Binder substitutions against regulator of nucleoside diphosphate kinase

The target was the regulator of nucleoside diphosphate kinase from Gammaproteobacteria, and the sequence used may represent one domain of it. The site was a largely hydrophobic surface formed by helices, strands and loops, with charged residues around its rim.

Target sequence: MEKQPDIIISTADLAELEYQLERSKLPPEFIRAIENELDRATVVATKDLPEDVVAIGSQVTFNILDTQRTFTKTLCLPADTIKSEDSISVFAPIGAALIGLRTGQCIKWQTQRGQQSVEIVKVNGKTR

Starting minibinder, 86 residues: LIEELKKLAEKDPEDTDVLLALVKIGLETLDDKIREKAIEYIRIFARNSKSKQTRIAAQLGVNFVQFPGYSAEGTLSYLKGIIASQ

Folding the sequences together gives this model.
């Protein structure tokens, strides 16, 4: 339904996501979500990724617009979620939605509980 | 039902059928209080299971319940695969 925002992704993250898509036993629904995001991506060298763009490893503060609840979570690969309770797998619906967005951008998607809308409030990443 | 599952999780944080039942409840419930309880009780497995794969699956379950978007069927299938991976 809604046009999704364009995203920016680093070559390192693209390679990692493609590797995981090939090697992981993901349900088709998960694969489709990631591939749709990648189809809208502008790919840049890892050193050229803006500091306020969500990447794998970024600590992201985001607001769920429907509830006005704010969360700070670290985007990571699935195996790394056990390192902190404040982590989100890039393959979770919110993780797939967040990657490549910049501070100030919003994204919407449909769920069984209705439309989810999030806004990127702040991004703290690892050194780029 | 959810309080019974809490007791079972505390008794045996290796009982992955209990983990999956908690995730299913969290994904399907219309009651926010029950959903928050499901999240809390799923974390019993994330904190206490001796199985790394079960701890990963539990933390992923929290992600999927707290921030929805995929079907319950697809989510549970994925988590079962994580638990079974070796």
């Amino acid at each position: 339904m809604e046009k999704q925002p364009d995203i920016i992704i680093s070559t390192a993250d693209l390679a990692e996501l493609e590797y995981q898509l090939e090697r992981s036993k993901l349900p088709p629904e998960f694969i489709r979500a990631i591939e749709n995001e990648l189809d809208r991506a502008t790919v840049v060298a890892t050193k050229d990724l803006p500091e306020d763009v969500v990447a794998i490893g970024s600590q992201v503060t985001f607001n769920i617009l429907d509830t006005q609840r704010t969360f700070t979570k670290t985007l990571c690969l699935p195996a790394d979620t056990i390192k902190s309770e404040d982590s989100i797998s890039v393959f979770a619906p919110i993780g797939a939605a967040l990657i490549g967005l910049r501070t100030g951008q919003c994204i919407k998607w449909q769920t069984q509980r209705g439309q989810q809308s999030v806004e990127i409030v702040k991004v703290n990443g690892k050194t780029r | 039902l959810i309080e019974e599952l809490k007791k079972l999780a505390e008794k045996d944080p290796e009982d992955t059928d209990v983990l999956l039942a908690l995730v299913k409840i969290g994904l399907e419930t219309l009651d926010d209080k029950i959903r928050e309880k499901a999240i809390e009780y799923i974390r019993i497995f994330a904190r206490n299971s001796k199985s790394k794969q079960t701890r990963i699956a539990a933390q992923l379950g929290v992600n999927f319940v707290q921030f929805p978007g995929y079907s319950a069927e697809g989510t549970l299938s994925y988590l079962k695969g994580i638990i079974a991976s070796q």

All structures and outcomes here were computed, and none was checked by experiment.

In the starting model, binder helix 4 lay along the target from Pro78 to Ser89. The binder's next loop placed Phe67 among the target's strands and Tyr70 beside target Phe30 and Pro93, while binder Tyr78, in helix 5, rested on target Leu26, Pro27 and Phe30. Each design was made from and compared with the reference, meaning the best design so far, initially the starting sequence.

1. Changing arginine 35 to glutamine in helix 3, with phenylalanine 67 to isoleucine and proline 68 to tryptophan in the loop, greatly reduced predicted binding. In the reference, binder Arg35 lay against target Arg113, binder Phe67 contacted target Phe62, Ile64, Phe71, Lys73, Ile88 and Ile94, and the backbone of binder Pro68 hydrogen-bonded to target Trp109. The variant could not be placed reliably, so its contacts were unknown. Removing both an aromatic ring and a rigid proline may have disrupted the loop, but no substitution was isolated.

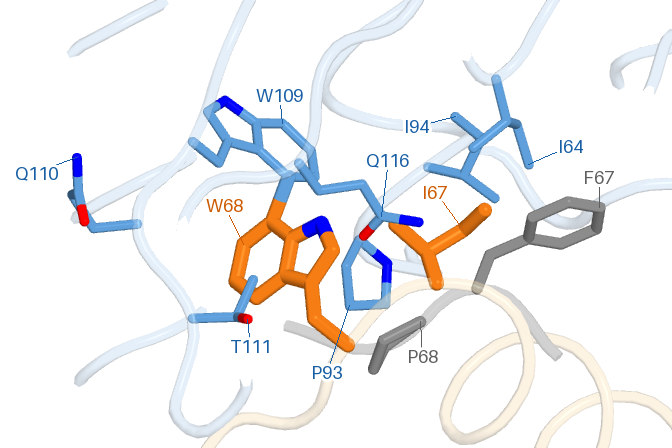
Phenylalanine 67 to isoleucine and proline 68 to tryptophan near target Ile64, Ile94 and Trp109, with old side chains gray, new ones orange and target residues blue. Dashes in these pictures mark polar contacts in a single prediction; some don't hold up in repeat predictions, and the text doesn't count them.

2. With lysine 11 to alanine, tyrosine 70 to tryptophan and isoleucine 82 to valine, predicted binding was essentially unchanged. Binder Trp70 kept the tyrosine's packing against target Phe30, Ala33, Ala92 and Pro93 and its hydrogen bond to the target Phe91 backbone, consistent with both rings carrying a donor. Binder positions 70 and 71 lost their contacts with target Glu29, while binder Tyr78 gained target Lys25. Binder positions 11 (helix 1) and 82 (helix 5) made no lasting contact. The starting sequence remained the reference.

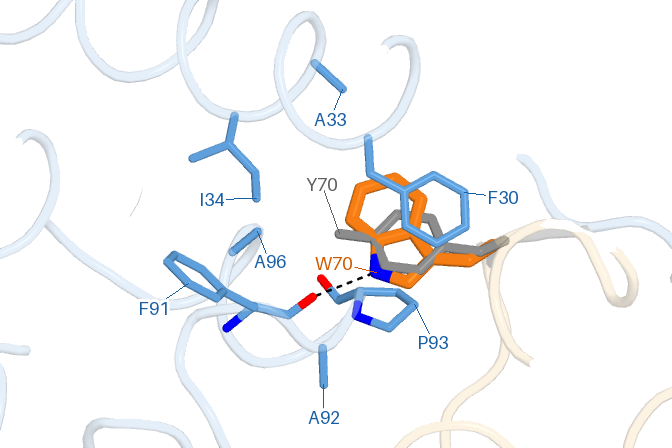
Tyrosine 70 to tryptophan beside target Phe30, Phe91 and Pro93.

3. Isoleucine 2 to valine, glutamate 3 to aspartate and tyrosine 70 to tryptophan left predicted binding about level. The two conservative helix 1 substitutions lay outside the interface. Binder Trp70 again occupied the tyrosine's patch and bonded to the backbone of target Phe91, while binder Tyr78 traded target Pro27 for Lys25. The patch seemed to accept either ring, and nothing was carried forward.

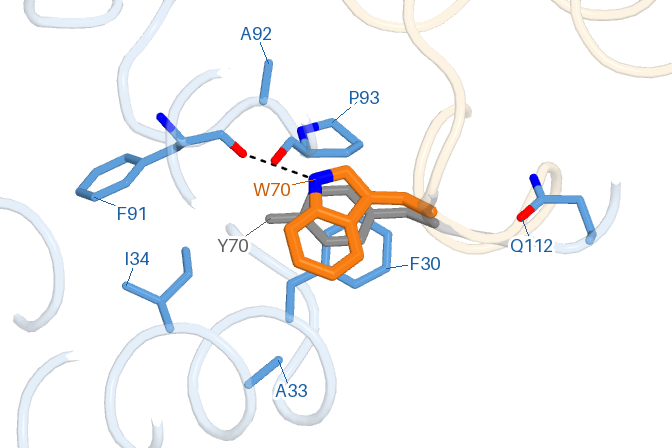
Tyrosine 70 to tryptophan with target Phe30, Ala33, Pro93 and Gln112.

4. Leucine 1 to serine, tyrosine 70 to tryptophan and isoleucine 82 to valine together improved predicted binding. Binder Trp70 now reached target Ile34 alongside Phe30, Ala92 and Pro93, giving up Glu29, Ala33 and the Phe91 hydrogen bond. Binder Ser71 lost its bonds to target Glu29, binder Val82 grazed target Lys25, and the terminal serine made no stable contact. The indole may have found a better hydrophobic fit, but design 2 shared two of these substitutions without a gain, so the contacts did not fully explain the result. This design became the reference.

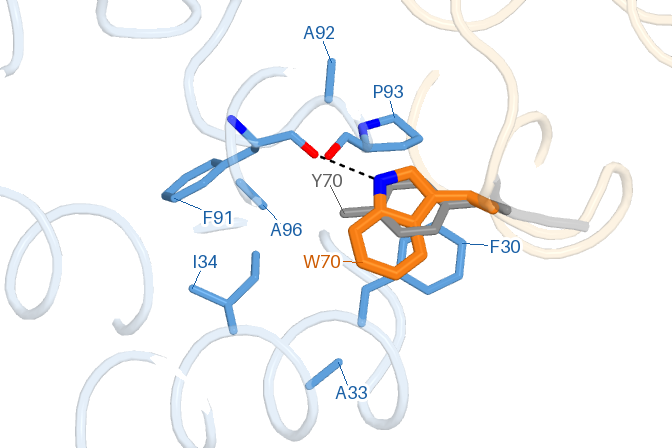
Tyrosine 70 to tryptophan among target Phe30, Ile34, Ala92 and Pro93.

5. The pair leucine 60 to tyrosine and phenylalanine 67 to isoleucine was strongly disfavored by the calculation. Binder Leu60, in helix 4, had rested on target Pro78, and binder Phe67 on the cluster around target Phe62 and Phe71. No dependable complex emerged. A shorter, branched isoleucine probably could not cover the same surface as a flat ring, though the added bulk at position 60 could also have been responsible.

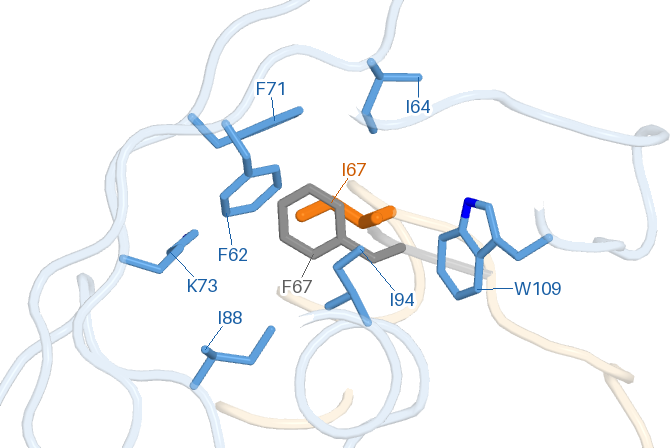
Phenylalanine 67 to isoleucine facing target Phe62, Phe71, Ile88 and Ile94.

6. After changing leucine 60 to phenylalanine, proline 68 to methionine and serine 71 to asparagine, predicted binding was sharply reduced. Binder Phe60 kept target Pro78 and added Ser89. In the binder loop, where proline and serine had made only light contact, Met68 packed against target Thr111, Gln112 and Arg113, and binder Asn71 against target Gln112. However, binder Asn63 lost its hydrogen bond to the target Ser89 backbone. The new ring may have crowded that bond, and removing proline may have loosened the loop.

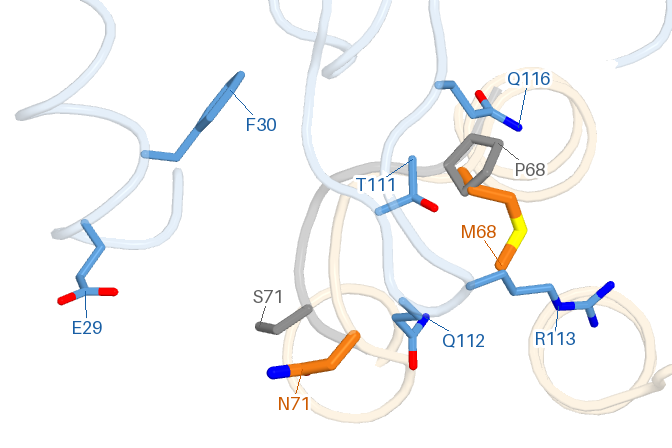
Proline 68 to methionine and serine 71 to asparagine near target Glu29, Thr111, Gln112 and Arg113.

7. Glutamate 14 to aspartate and lysine 80 to arginine made no appreciable difference to predicted binding. These binder positions, in an early loop and helix 5, had no persistent target contact before or after, and both kept their charge. Design 4 stayed the reference.

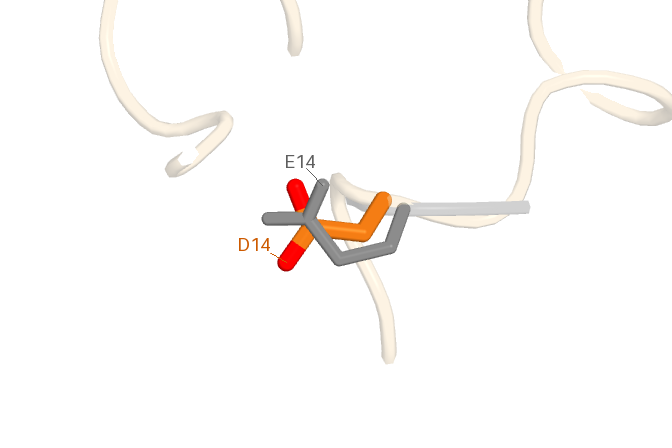
Glutamate 14 to aspartate, with no target residue close enough to be drawn.

8. Combining glutamine 59 to valine, asparagine 63 to phenylalanine and phenylalanine 67 to leucine reduced predicted binding severely. In helix 4 of the reference, Gln59 touched target Thr81, and binder Asn63 hydrogen-bonded to the backbone of target Ser87 and Ser89. The variant's placement was too uncertain to read contacts from. Phenylalanine has no side-chain group to replace those bonds, and leucine offers less surface than the ring it replaced, so either change could have contributed.

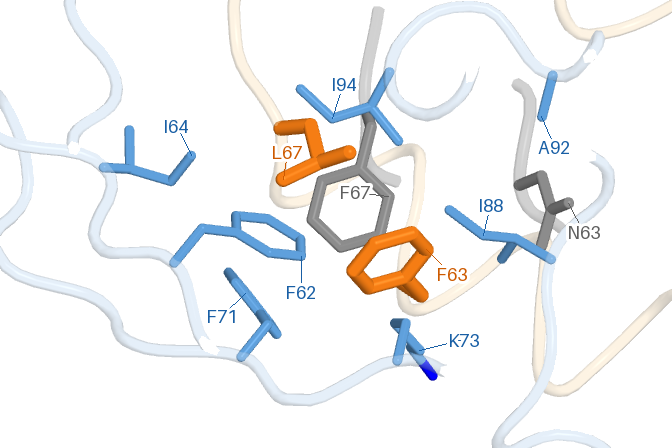
Phenylalanine 67 to leucine and asparagine 63 to phenylalanine beside target Phe62, Phe71 and Ile88.

9. Arginine 43 to lysine with tyrosine 78 to tryptophan was disfavored by the calculation. Binder Arg43, in helix 3, had been near the like-charged target Lys73, whereas its replacement only brushed target Glu85. Binder Trp78 kept target Leu26, lost Lys25 and added Pro27, Pro78 and Phe91. Less apparent repulsion and broader packing would ordinarily look helpful, so the contacts did not account for the decline.

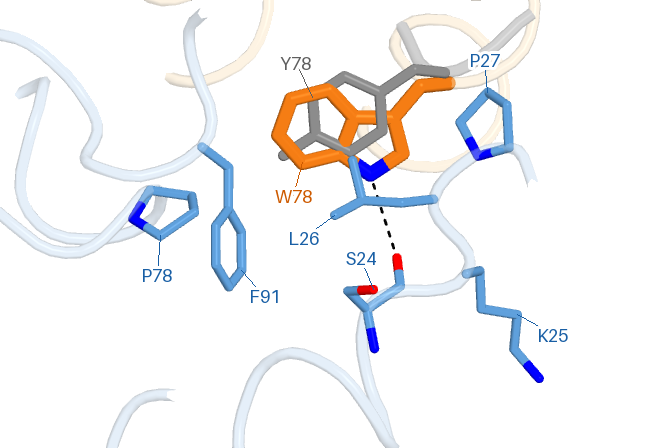
Tyrosine 78 to tryptophan near target Leu26, Pro27, Pro78 and Phe91.

10. For leucine 60 to tryptophan, serine 71 to leucine and serine 85 to tryptophan, predicted binding was much reduced. Binder Ser71 had only skimmed target Glu29 and Phe30, as binder Ser85, near the chain's end, had target Lys25. The calculation found no convincing arrangement for the variant. Tryptophan may have been too large for the leucine's place against target Pro78, and the serine substitutions put hydrophobic groups near the charged rim.

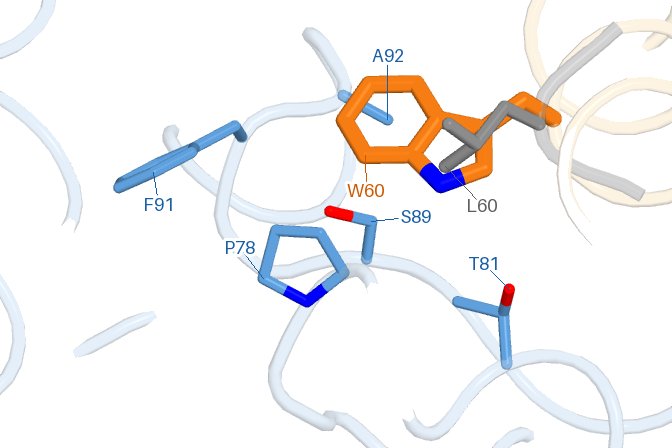
Leucine 60 to tryptophan beside target Pro78, Thr81 and Ser89.

11. Valine 65 to tyrosine plus serine 71 to lysine was heavily disfavored by the calculation. Binder Val65, at the end of helix 4, had no consistent target contact in the reference. Lysine might have been expected to attract the nearby target Glu29, but no trustworthy complex was obtained. The old contacts offered little explanation, although larger side chains on either side of the binding loop could have distorted it.

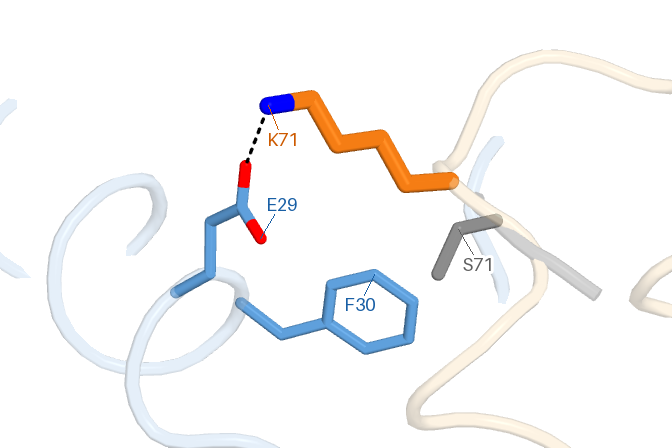
Serine 71 to lysine next to target Glu29 and Phe30.

12. With leucine 27 to alanine and asparagine 63 to glutamine, predicted binding held steady. Binder position 27, in helix 2, stayed off the interface. Binder Gln63 preserved the hydrogen bonds to the backbone of target Ser87 and Ser89 and the packing against Ile88, and added a bond to target Thr81. The longer amide apparently did the same job, and the reference was retained.

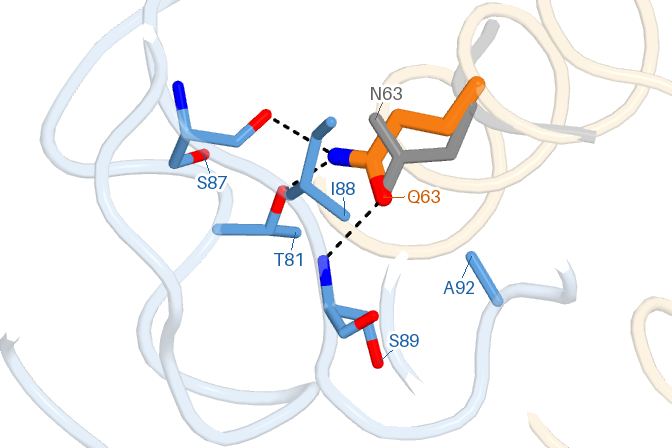
Asparagine 63 to glutamine with target Thr81, Ser87, Ile88 and Ser89.

13. Leucine 27 to histidine, phenylalanine 67 to tyrosine and proline 68 to isoleucine brought a large reduction in predicted binding. Binder His27 made new, faint contact with target Gln112 and Arg113, and binder Ile68 touched the target as lightly as proline had. Binder Tyr67 retained target Phe62, Phe71, Ile88 and Ile94 but lost Lys73. Such small shifts hardly explained the drop. Burying a hydroxyl among hydrophobic residues and losing the proline's rigidity were both plausible costs.

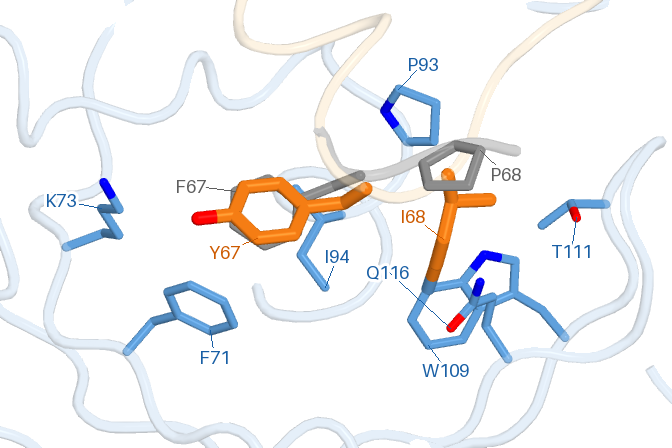
Phenylalanine 67 to tyrosine and proline 68 to isoleucine near target Phe71, Ile94 and Trp109.

14. Changing arginine 47 to lysine, tyrosine 78 to phenylalanine and glycine 81 to glutamine reduced predicted binding. Binder Lys47, in helix 3, maintained the salt bridge to target Glu85. In helix 5, binder Phe78 kept target Leu26 and exchanged Lys25 for Pro27, while binder Gln81 packed against target Lys25, which glycine had scarcely reached. The tyrosine hydroxyl or arginine's broader charged group may have mattered, but the contacts singled out no cause.

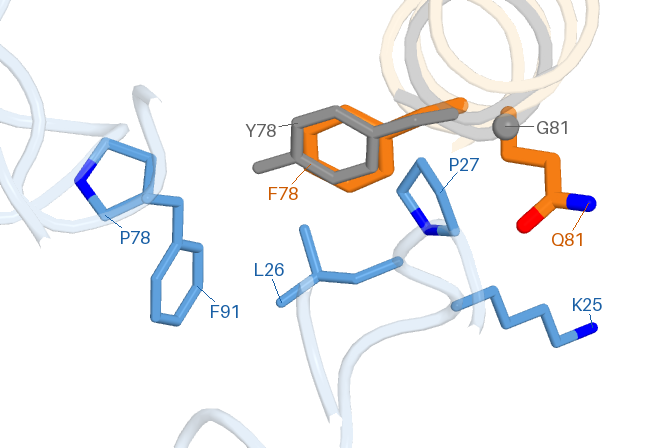
Tyrosine 78 to phenylalanine and glycine 81 to glutamine beside target Lys25, Leu26 and Pro27.

15. Phenylalanine 67 to tyrosine together with tyrosine 78 to arginine was strongly disfavored by the calculation. No reliable binding mode was found. Both substitutions added polarity where the reference used aromatic packing, one near target Phe62 and Ile94, the other near target Leu26 and the positively charged Lys25. Two separate contact patches may therefore have suffered at once.

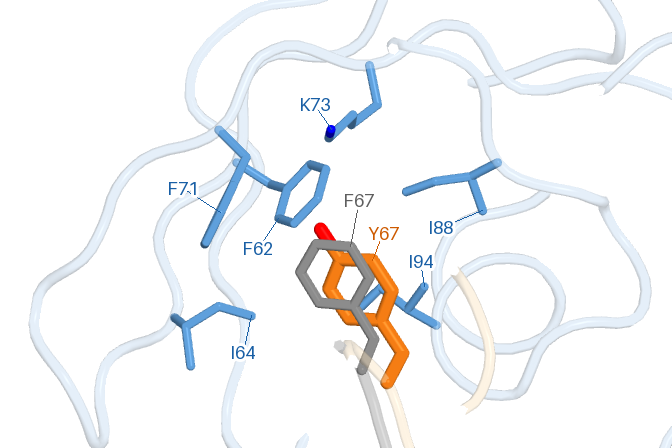
Phenylalanine 67 to tyrosine, laid onto the earlier design's pose, among target Phe62, Phe71 and Ile94.

16. With leucine 60 to tyrosine and glycine 81 to asparagine, predicted binding was greatly reduced. Binder Tyr60 kept target Pro78, hydrogen-bonded to its backbone and spread onto target Thr81 and Ser89, while binder Asn81 settled against target Lys25. Yet binder Ile56 lost target Ala79, and binder Asn63 lost its bond to the target Ser89 backbone. That bond had also vanished in design 6, suggesting that a ring at position 60 gained contacts at its neighbors' expense.

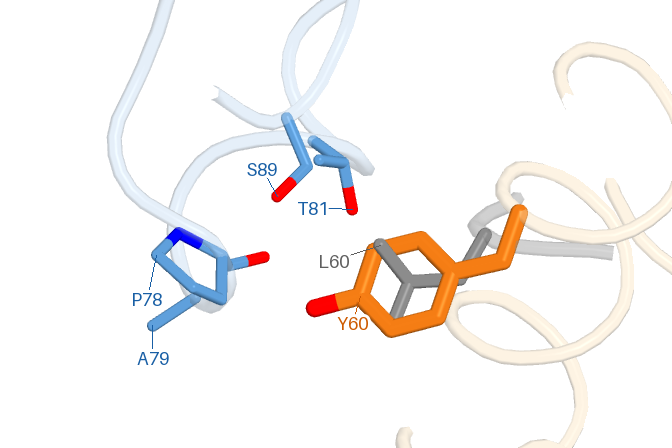
Leucine 60 to tyrosine with target Pro78, Ala79, Thr81 and Ser89.

17. Arginine 35 to glutamine and serine 51 to aspartate improved predicted binding. Binder Arg35 had pressed against the similarly charged target Arg113, which the neutral glutamine only grazed. Binder position 51, in a loop, had no lasting contact in either form. Binder Phe67 also regained target Ile64, and binder Trp70 added target Ala96. Relief of repulsion was a likely explanation, though the aspartate could have contributed. In design 1, any benefit of this glutamine had presumably been overwhelmed by the loop substitutions. This design became the reference.

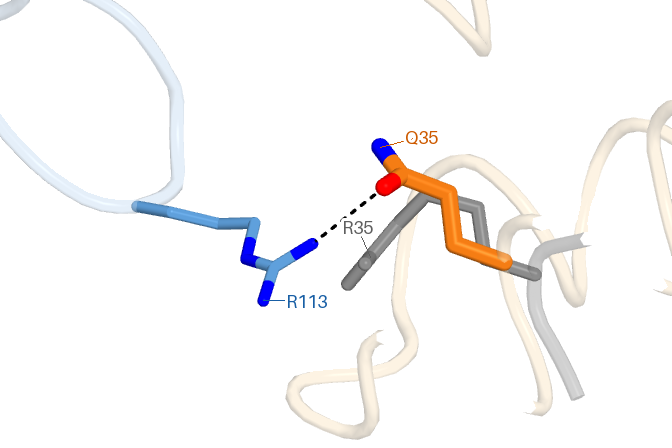
Arginine 35 to glutamine beside target Arg113.

Design 17 was the best overall, with predicted binding greatly improved over the start. It carried leucine 1 to serine, arginine 35 to glutamine, serine 51 to aspartate, tyrosine 70 to tryptophan and isoleucine 82 to valine. In its confidently modelled interface, target Arg113 formed a salt bridge with binder Asp32 and a hydrogen bond to the backbone of binder Leu30.

Final sequence: SIEELKKLAEKDPEDTDVLLALVKIGLETLDDKIQEKAIEYIRIFARNSKDKQTRIAAQLGVNFVQFPGWSAEGTLSYLKGVIASQ

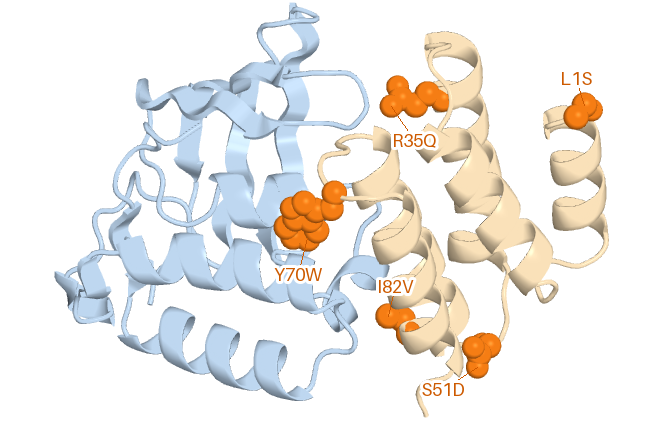
The whole final complex, with the target pale blue, the binder pale orange and side chains that differ from the start as orange spheres.

The predictions favored a binder with two aromatic anchors in its loop: Phe67 for the hydrophobic cluster around target Phe62, Phe71 and Ile94, and tryptophan or tyrosine at 70 against target Phe30 and Pro93, with Pro68 between them. Along binder helix 4, they favored leucine at 60 and an amide at 63 to bond with the target backbone. At the rim, the preferred binder had Tyr78 against target Lys25 and Leu26, Arg47 paired with target Glu85, and neutral or acidic side chains facing target Arg113.

The calculation disfavored every design that replaced binder Phe67, Pro68, Ser71 or Tyr78, or put an aromatic ring at position 60, even when new contacts appeared. Those substitutions always came with others, so their individual costs remained uncertain, but the predictions favored avoiding them.